Q: The target is a bacterial carrier domain-containing protein: MPDSEIEPLLDFIRRRLLKQNGVRVDADTPLFERRLIDSINILYLIGYVEKALGRRLTDDEIVMSNFRSARVIATTFLRG

The starting antibody Fv, numbered sequentially along each chain, is: VH: QVQLQQSGPELVKPGASVKISCKASGYTFTDYFMSWVKQRPGEGPEWIGRIQTFTGDTSSTGKFKDKATLTADKSSNTAYIHLSSLTSEDSAVYFCARENLLGALSYWGQGTTLTVSS VL: DIQMTQSPASLSASVGEAVTITCRLSENVLFLLAWYQQKQGKSPQLLVYRADYLAEGVPSRFSGSGSGTQFSLKINSLQPEDFGTYYCQHVYKEPWTFGGGTKLEIK

Computed backbone of the complex, before any changes:
Amino acid sequence: MPDSEIEPLLDFIRRRLLKQNGVRVDADTPLFERRLIDSINILYLIGYVEKALGRRLTDDEIVMSNFRSARVIATTFLRG
Amino acid sequence: QVQLQQSGPELVKPGASVKISCKASGYTFTDYFMSWVKQRPGEGPEWIGRIQTFTGDTSSTGKFKDKATLTADKSSNTAYIHLSSLTSEDSAVYFCARENLLGALSYWGQGTTLTVSS
Amino acid sequence: DIQMTQSPASLSASVGEAVTITCRLSENVLFLLAWYQQKQGKSPQLLVYRADYLAEGVPSRFSGSGSGTQFSLKINSLQPEDFGTYYCQHVYKEPWTFGGGTKLEIK
């Protein structure tokens, strides 16, 4: 369980995407079911992942199952 | 191979309703939104709305709020658009299109021609 | 609704030439703009999304650029198969509207 990889991502989500107010988000919070992510938020979230990876994501990578929560994002893209 | 297979052409009378289907194959249906687009002859495409196939949540243009109802059946990998109270203005080709998280409509169905004639 | 102005409305060019099509918007849409090609009687096909990401299988002679309120699609070294109608679409705020189109005819 890579909590060290998840906490910077959670901080990014909490402070920069959600404007630091209101919604509690942890590693397993379902981002789409709770309507926490819109097209603007997802653009910035993909940017975070691409910067960490050093490459662009493909159409098949920009999908709900890869972005459902901070834990899923970290285990899918940031562990490897 | 990604495919979106739409139901066949419809010829209907004014006031009727129609349901157009869009069966997806070659990818994980619940990973993407499904968008619907209207295109009248000689005109550009017009976005109707979309459905999140996992949750069933929809959004649409206010113009289509009372005209179109979007649904999805996860068990059959099929999205539907139901068009009601049809008039000649509804005569068009209707497309389904697979939408990634950034709104890219990367694959489109072949289109379903709807003709509303008195 | 975000107003979109696509120019030119129509264009003729020779095989081998380069063309540029523009899309101007009434509001800043960040990078959330896509380009589509539609041949007569066919479904639209995605060329570019996120302003400059080339869709899979799209030839490298196509490129997108821009951000905010102005975007361009460039086609280098036109080929006979490039004729058709081109549309921009923003995906920033709903409703997600398309531009009015650019009809490209190749001599």

A: All structures and effects on binding described here come from a prediction model, not from laboratory measurement.

Q: What does the first trial, VH D31N, do?

A: VH Asp31, in CDR-H1, rests against target Val63 and hydrogen-bonds to Met64 and Ser65. Predicted binding is essentially unchanged, so the starting design remains the incumbent. Asparagine keeps those contacts, suggesting that they do not need a negative charge.

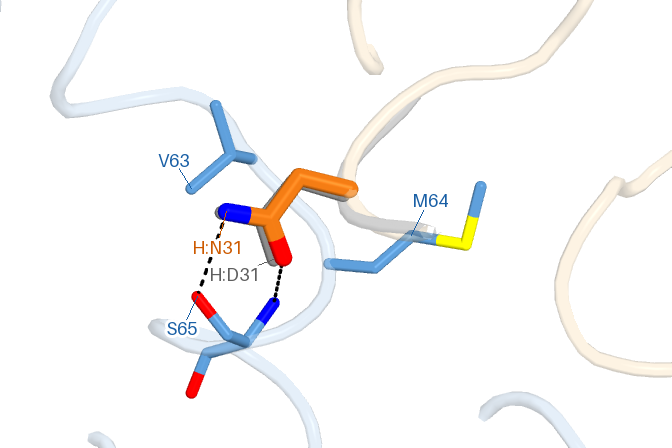
VH D31N beside target Val63, Met64 and Ser65, with the old side chain gray, the new one orange and target residues blue. Only one of the repeated predictions is pictured each time, with dashes for its possible hydrogen bonds; the discussion ignores those that don't recur across predictions.

Q: What about VH F54L + VL F31I?

A: VH Phe54, in CDR-H2, lies against target Glu33 and Arg68, while VL Phe31, in CDR-L1, only grazes Leu43. The pair outperforms in silico and becomes the incumbent. VH Leu54 contacts target Met64, and VL Ile31 settles against Leu43. Smaller aliphatic side chains may fit these hydrophobic spots better, though neither replacement can be credited alone.

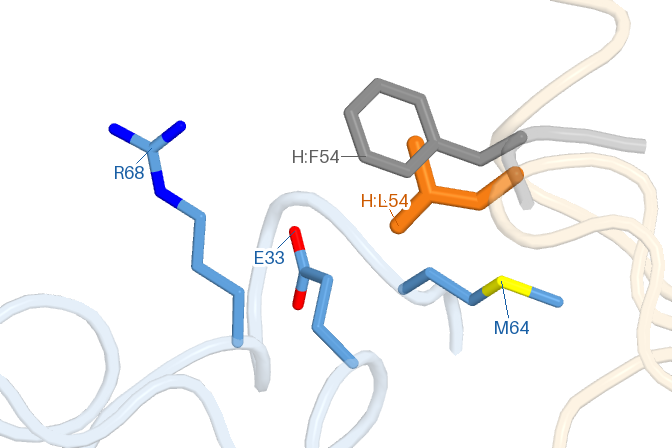
VH F54L with target Glu33, Met64 and Arg68.

Q: How does VH F33Y + N100H + L102T with VL V91T fare?

A: VH Phe33 touches target Met64. In CDR-H3, Asn100 hydrogen-bonds to target Asp59, and Leu102 meets Ile42, Leu43, Ile46 and Ile62. The VL Val91 backbone bonds to target Ser39.

Computed binding goes up, and all four replacements are carried forward. VH Tyr33 and VL Thr91 preserve the old contacts, while VH Thr102 only brushes the target. VH His100 keeps the Asp59 bond and adds packing against target Ile62, a possible but unisolated source of the gain.

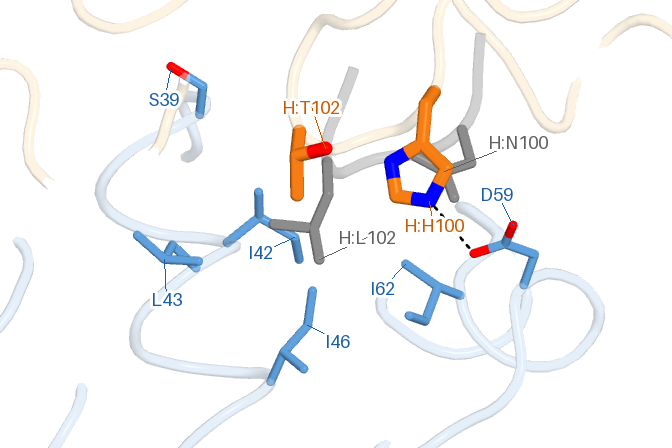
VH L102T and N100H among target Ser39, Ile42, Leu43, Ile46, Asp59 and Ile62.

Q: What happens with VH Y33F + L101F?

A: VH Tyr33 contacts target Met64, and VH Leu101 sits in a hydrophobic patch of target Phe32, Ile42, Ile62, Val63 and Met64. Predicted binding is sharply reduced, and the incumbent stays. Both phenylalanines retain the old contacts, with VH Phe101 also reaching target Phe67. VH Gln52 loses Met64, but the contacts do not explain so large a drop.

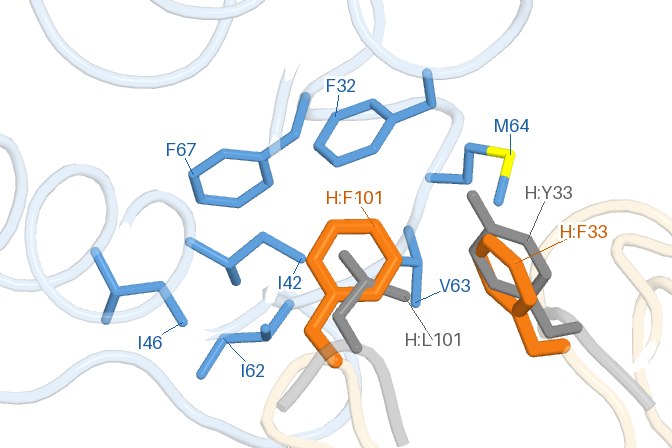
VH L101F and Y33F near target Phe32, Ile42, Ile62, Met64 and Phe67.

Q: And VH Y32R + L101Q with VL R50K + Y92N?

A: VH Tyr32 leans on target Val63, and VH Leu101 occupies the hydrophobic patch. VL Arg50 forms a salt bridge with target Asp59, and VL Tyr92 covers Ile40. This design badly underperforms in silico and is dropped. It has no reliably predicted placement, so new contacts cannot be read. Making several packing residues more polar at once may be the cause.

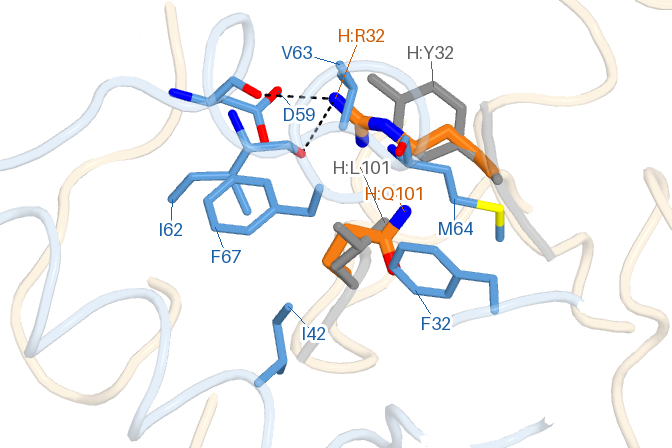
VH L101Q and Y32R with target Phe32, Ile42, Asp59, Ile62, Val63 and Met64.

Q: What follows from VL L30K + L32R?

A: In CDR-L1, Leu30 lies against target Leu43 and Tyr44, and Leu32 against Ser39, Ile40 and Leu43. Computed binding goes down, so both leucines stay. VL Lys30 merely skims Tyr44. VL Arg32 keeps Leu43 and bonds to the Ser39 backbone, but loses Ile40. This largely hydrophobic helix face probably suits charged side chains poorly.

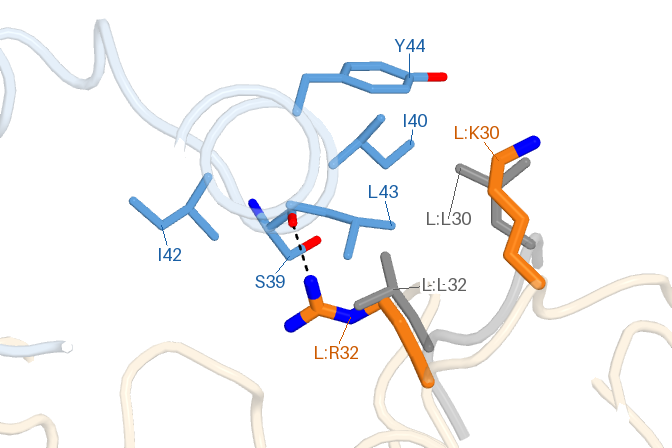
VL L32R and L30K beside target Ser39, Ile40, Leu43 and Tyr44.

Q: Where does VH T55S + L101Y lead?

A: VH Thr55 touches target Glu33, and VH Leu101 contacts the patch from Phe32 to Met64. Predicted binding is about unchanged, and the incumbent holds. VH Ser55 hardly reaches Glu33, while VH Tyr101 shifts to target Ile42, Ile46 and Ile62. VH Gln52 gains contact with target Phe32, perhaps compensating. An aromatic ring can apparently be accommodated at VH 101 in some combinations.

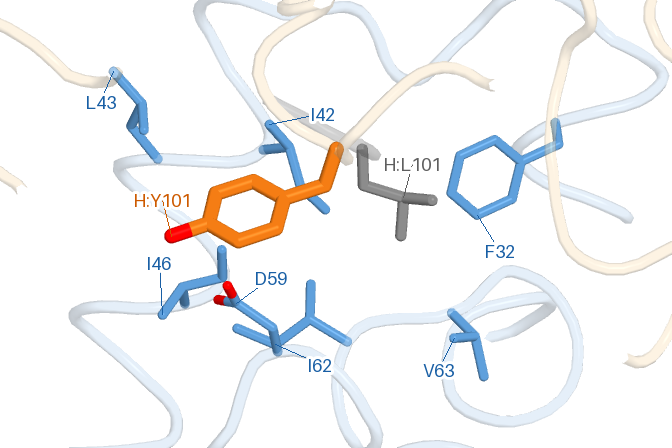
VH L101Y with target Phe32, Ile42, Ile46, Ile62 and Val63.

Q: What is the effect of VH T102R + VL Y53F?

A: VH Thr102 lightly touches target Ser39, Ile42 and Ile46. VL Tyr53, in CDR-L2, lies against target Arg56 and hydrogen-bonds to it. The pair underperforms in silico and is set aside. VH Arg102 meets target Leu43, Ile46 and Ile62 and forms a salt bridge with Asp59, while VH His100 trades its Asp59 bond for one to that residue's backbone. VL Phe53 keeps only the packing. Either the lost hydroxyl or a charge among hydrophobic residues could be responsible.

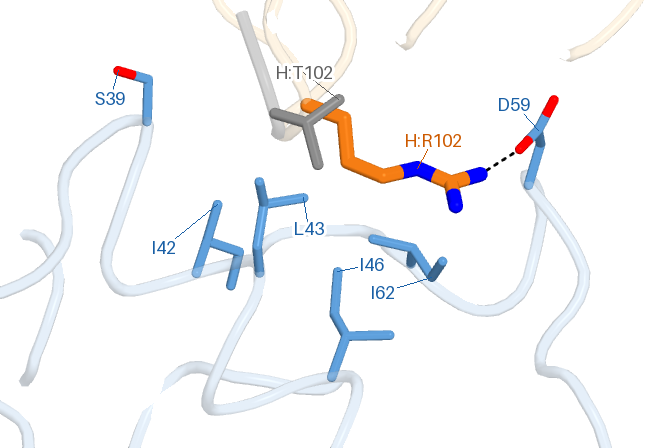
VH T102R near target Leu43, Ile46, Asp59 and Ile62.

Q: How about VH S59Y + L101Y with VL L30G + Y92H?

A: VH Ser59 grazes target Arg35, and VH Leu101 sits in the hydrophobic patch. VL Leu30 covers target Leu43 and Tyr44, and VL Tyr92 covers Ile40. Computed binding goes down steeply, leaving the incumbent in place.

VH Tyr59 still only grazes Arg35, VH Tyr101 moves to Leu43, Ile46 and Ile62, and VL His92 keeps Ile40. VL Gly30 makes no lasting contact. Since L101Y was tolerated earlier, losing the VL Leu30 side chain is a plausible contributor.

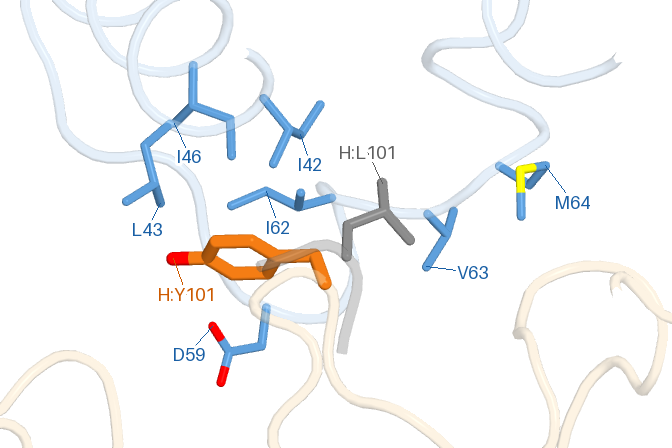
VH L101Y among target Leu43, Ile46, Ile62, Val63 and Met64.

Q: What does VH Y33F + VL Y53T give?

A: VH Tyr33 rests on target Met64, and VL Tyr53 both packs and hydrogen-bonds with target Arg56. Predicted binding is effectively unchanged, and neither replacement is kept. VH Phe33 holds Met64, and VL Thr53 preserves the hydrogen bond, hinting that a hydroxyl matters more there than a ring. The tolerance of Y33F also points to L101F as the likelier cause of their earlier joint drop.

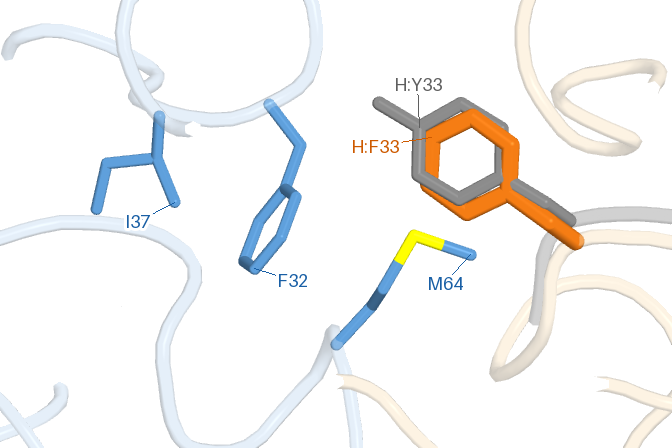
VH Y33F with target Phe32, Ile37 and Met64.

Q: And VH Q52N + T102L?

A: VH Gln52 contacts target Met64, and VH Thr102 sits loosely by Ser39, Ile42 and Ile46. Computed binding stays about level, and the incumbent is retained. The shorter VH Asn52 scarcely reaches the target, while VH Leu102 packs against Ile42, Leu43 and Ile46. VH His100 loses its Asp59 bond. These gains and losses may cancel.

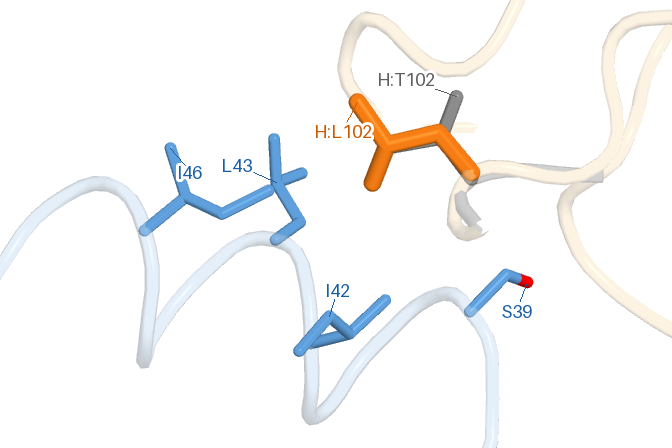
VH T102L beside target Ser39, Ile42, Leu43 and Ile46.

Q: What comes of VH T102K + VL L32M?

A: VH Thr102 makes only light contact, whereas VL Leu32 spans target Ser39, Ile40 and Leu43. Predicted binding is reduced, so the pair is discarded. VH Lys102 meets target Ile46 and Ile62 and pairs with Asp59, again shifting the VH His100 bond to the backbone. VL Met32 keeps only Leu43. The echo of T102R suggests that a long positive side chain is unhelpful here, although neither was tried alone.

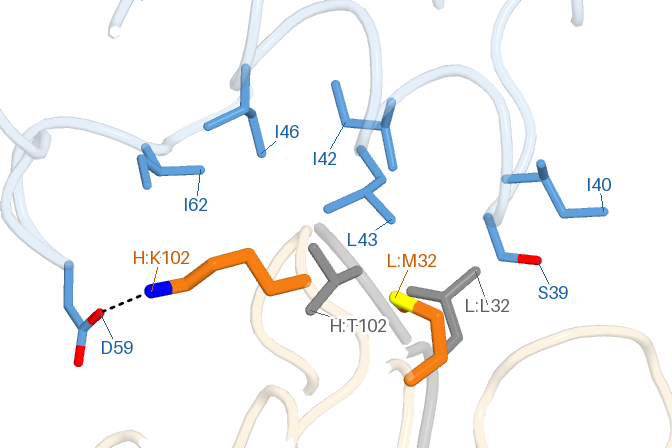
VH T102K and VL L32M with target Ser39, Ile40, Leu43, Ile46, Asp59 and Ile62.

Q: How does VH L54K + VL R50W compare?

A: VH Leu54 now just brushes target Glu33 and Arg68, and VL Arg50 pairs with target Asp59. The design underperforms in silico and is not adopted. VH Lys54 gains a salt bridge to Glu33, and VL Trp50 covers target Ile42, Leu43 and Ile46. However, VH Asp31 loses its Val63 contact and backbone bonds to Met64 and Ser65, which may outweigh those additions.

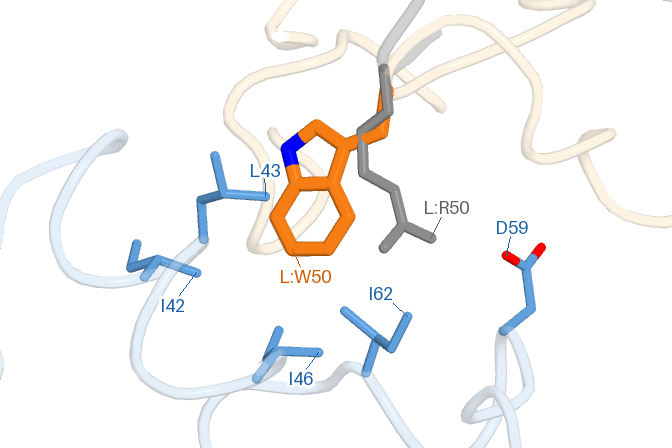
VL R50W near target Ile42, Leu43, Ile46, Asp59 and Ile62.

Q: What about VH D31S alone?

A: VH Asp31 touches target Val63 and hydrogen-bonds to Met64 and Ser65. Computed binding goes down markedly, so aspartate stays. VH Ser31 barely reaches Met64 and Ser65, and the hydrogen bonds disappear. Serine is probably too short to hold this arrangement, which asparagine could maintain.

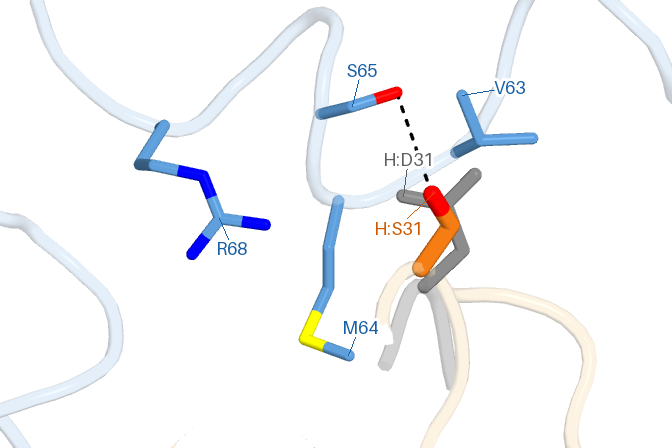
VH D31S with target Val63, Met64, Ser65 and Arg68.

Q: What does VH D31N do on the present incumbent?

A: VH Asp31 has the same contacts with target Val63, Met64 and Ser65. Predicted binding is again about unchanged, and the incumbent stands. VH Asn31 reproduces them all, supporting the inference that length and hydrogen bonding matter more than charge.

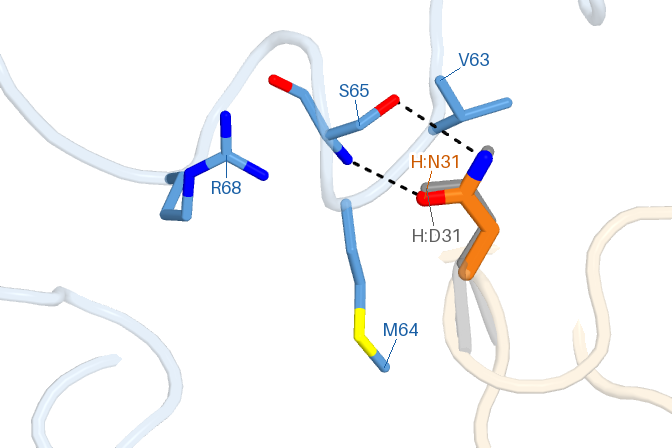
VH D31N beside target Val63, Met64, Ser65 and Arg68.

Q: And VH E99T?

A: VH Glu99, in CDR-H3, has no stable contact with the target. Predicted binding is improved, making this the incumbent. VH Thr99 makes no stable contact either, but VH Gln52 gains target Phe32, and VH Asp57 forms a salt bridge with Arg35. The effect is presumably indirect, through loop shape or the removal of a negative charge.

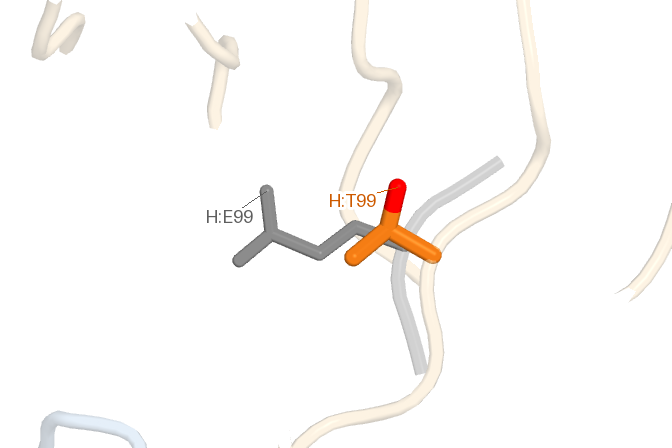
VH E99T, with no target residue close enough to be drawn.

Q: Which design is best overall?

A: The one with VH F33Y + F54L + E99T + N100H + L102T and VL F31I + V91T. It far outperforms the start in silico, with a confidently modelled interface.

Its sequence is: VH: QVQLQQSGPELVKPGASVKISCKASGYTFTDYYMSWVKQRPGEGPEWIGRIQTLTGDTSSTGKFKDKATLTADKSSNTAYIHLSSLTSEDSAVYFCARTHLTGALSYWGQGTTLTVSS VL: DIQMTQSPASLSASVGEAVTITCRLSENVLILLAWYQQKQGKSPQLLVYRADYLAEGVPSRFSGSGSGTQFSLKINSLQPEDFGTYYCQHTYKEPWTFGGGTKLEIK

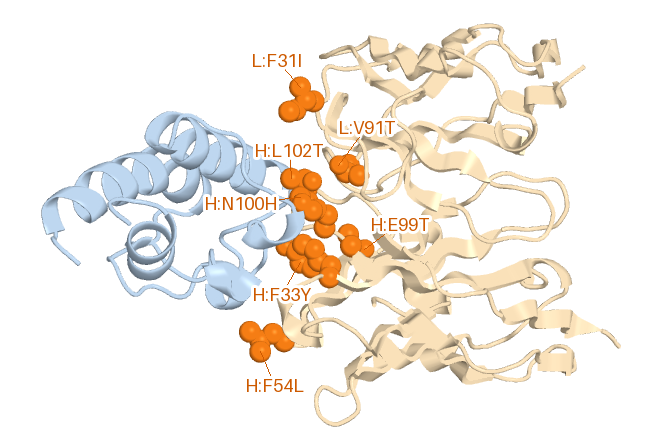
The whole final complex, with the target pale blue, the binder pale orange and side chains that differ from the start as orange spheres.

Q: What does this target want from a binder?

A: The predictions favor aspartate or asparagine at VH 31, bonding to target Met64 and Ser65, and leucine at VH 101 in the patch around Phe32, Ile42 and Ile62. They favor an aromatic residue at VH 33 against Met64, and aliphatic side chains at VL 30 to 32 over target Ile40, Leu43 and Tyr44.

Polar partners complete the modelled interface: VH His100 for target Asp59, VH Asp57 for Arg35, and a hydroxyl at VL 53 for Arg56. Threonine is preferred to glutamate at VH 99, and uncharged threonine or leucine suits VH 102.

The clearest replacement to avoid is serine at VH 31. Combined replacements also argue, less directly, against phenylalanine or glutamine at VH 101, positive charges at VH 102, and charging or trimming the CDR-L1 leucines. An added salt bridge is no guarantee of better predicted binding.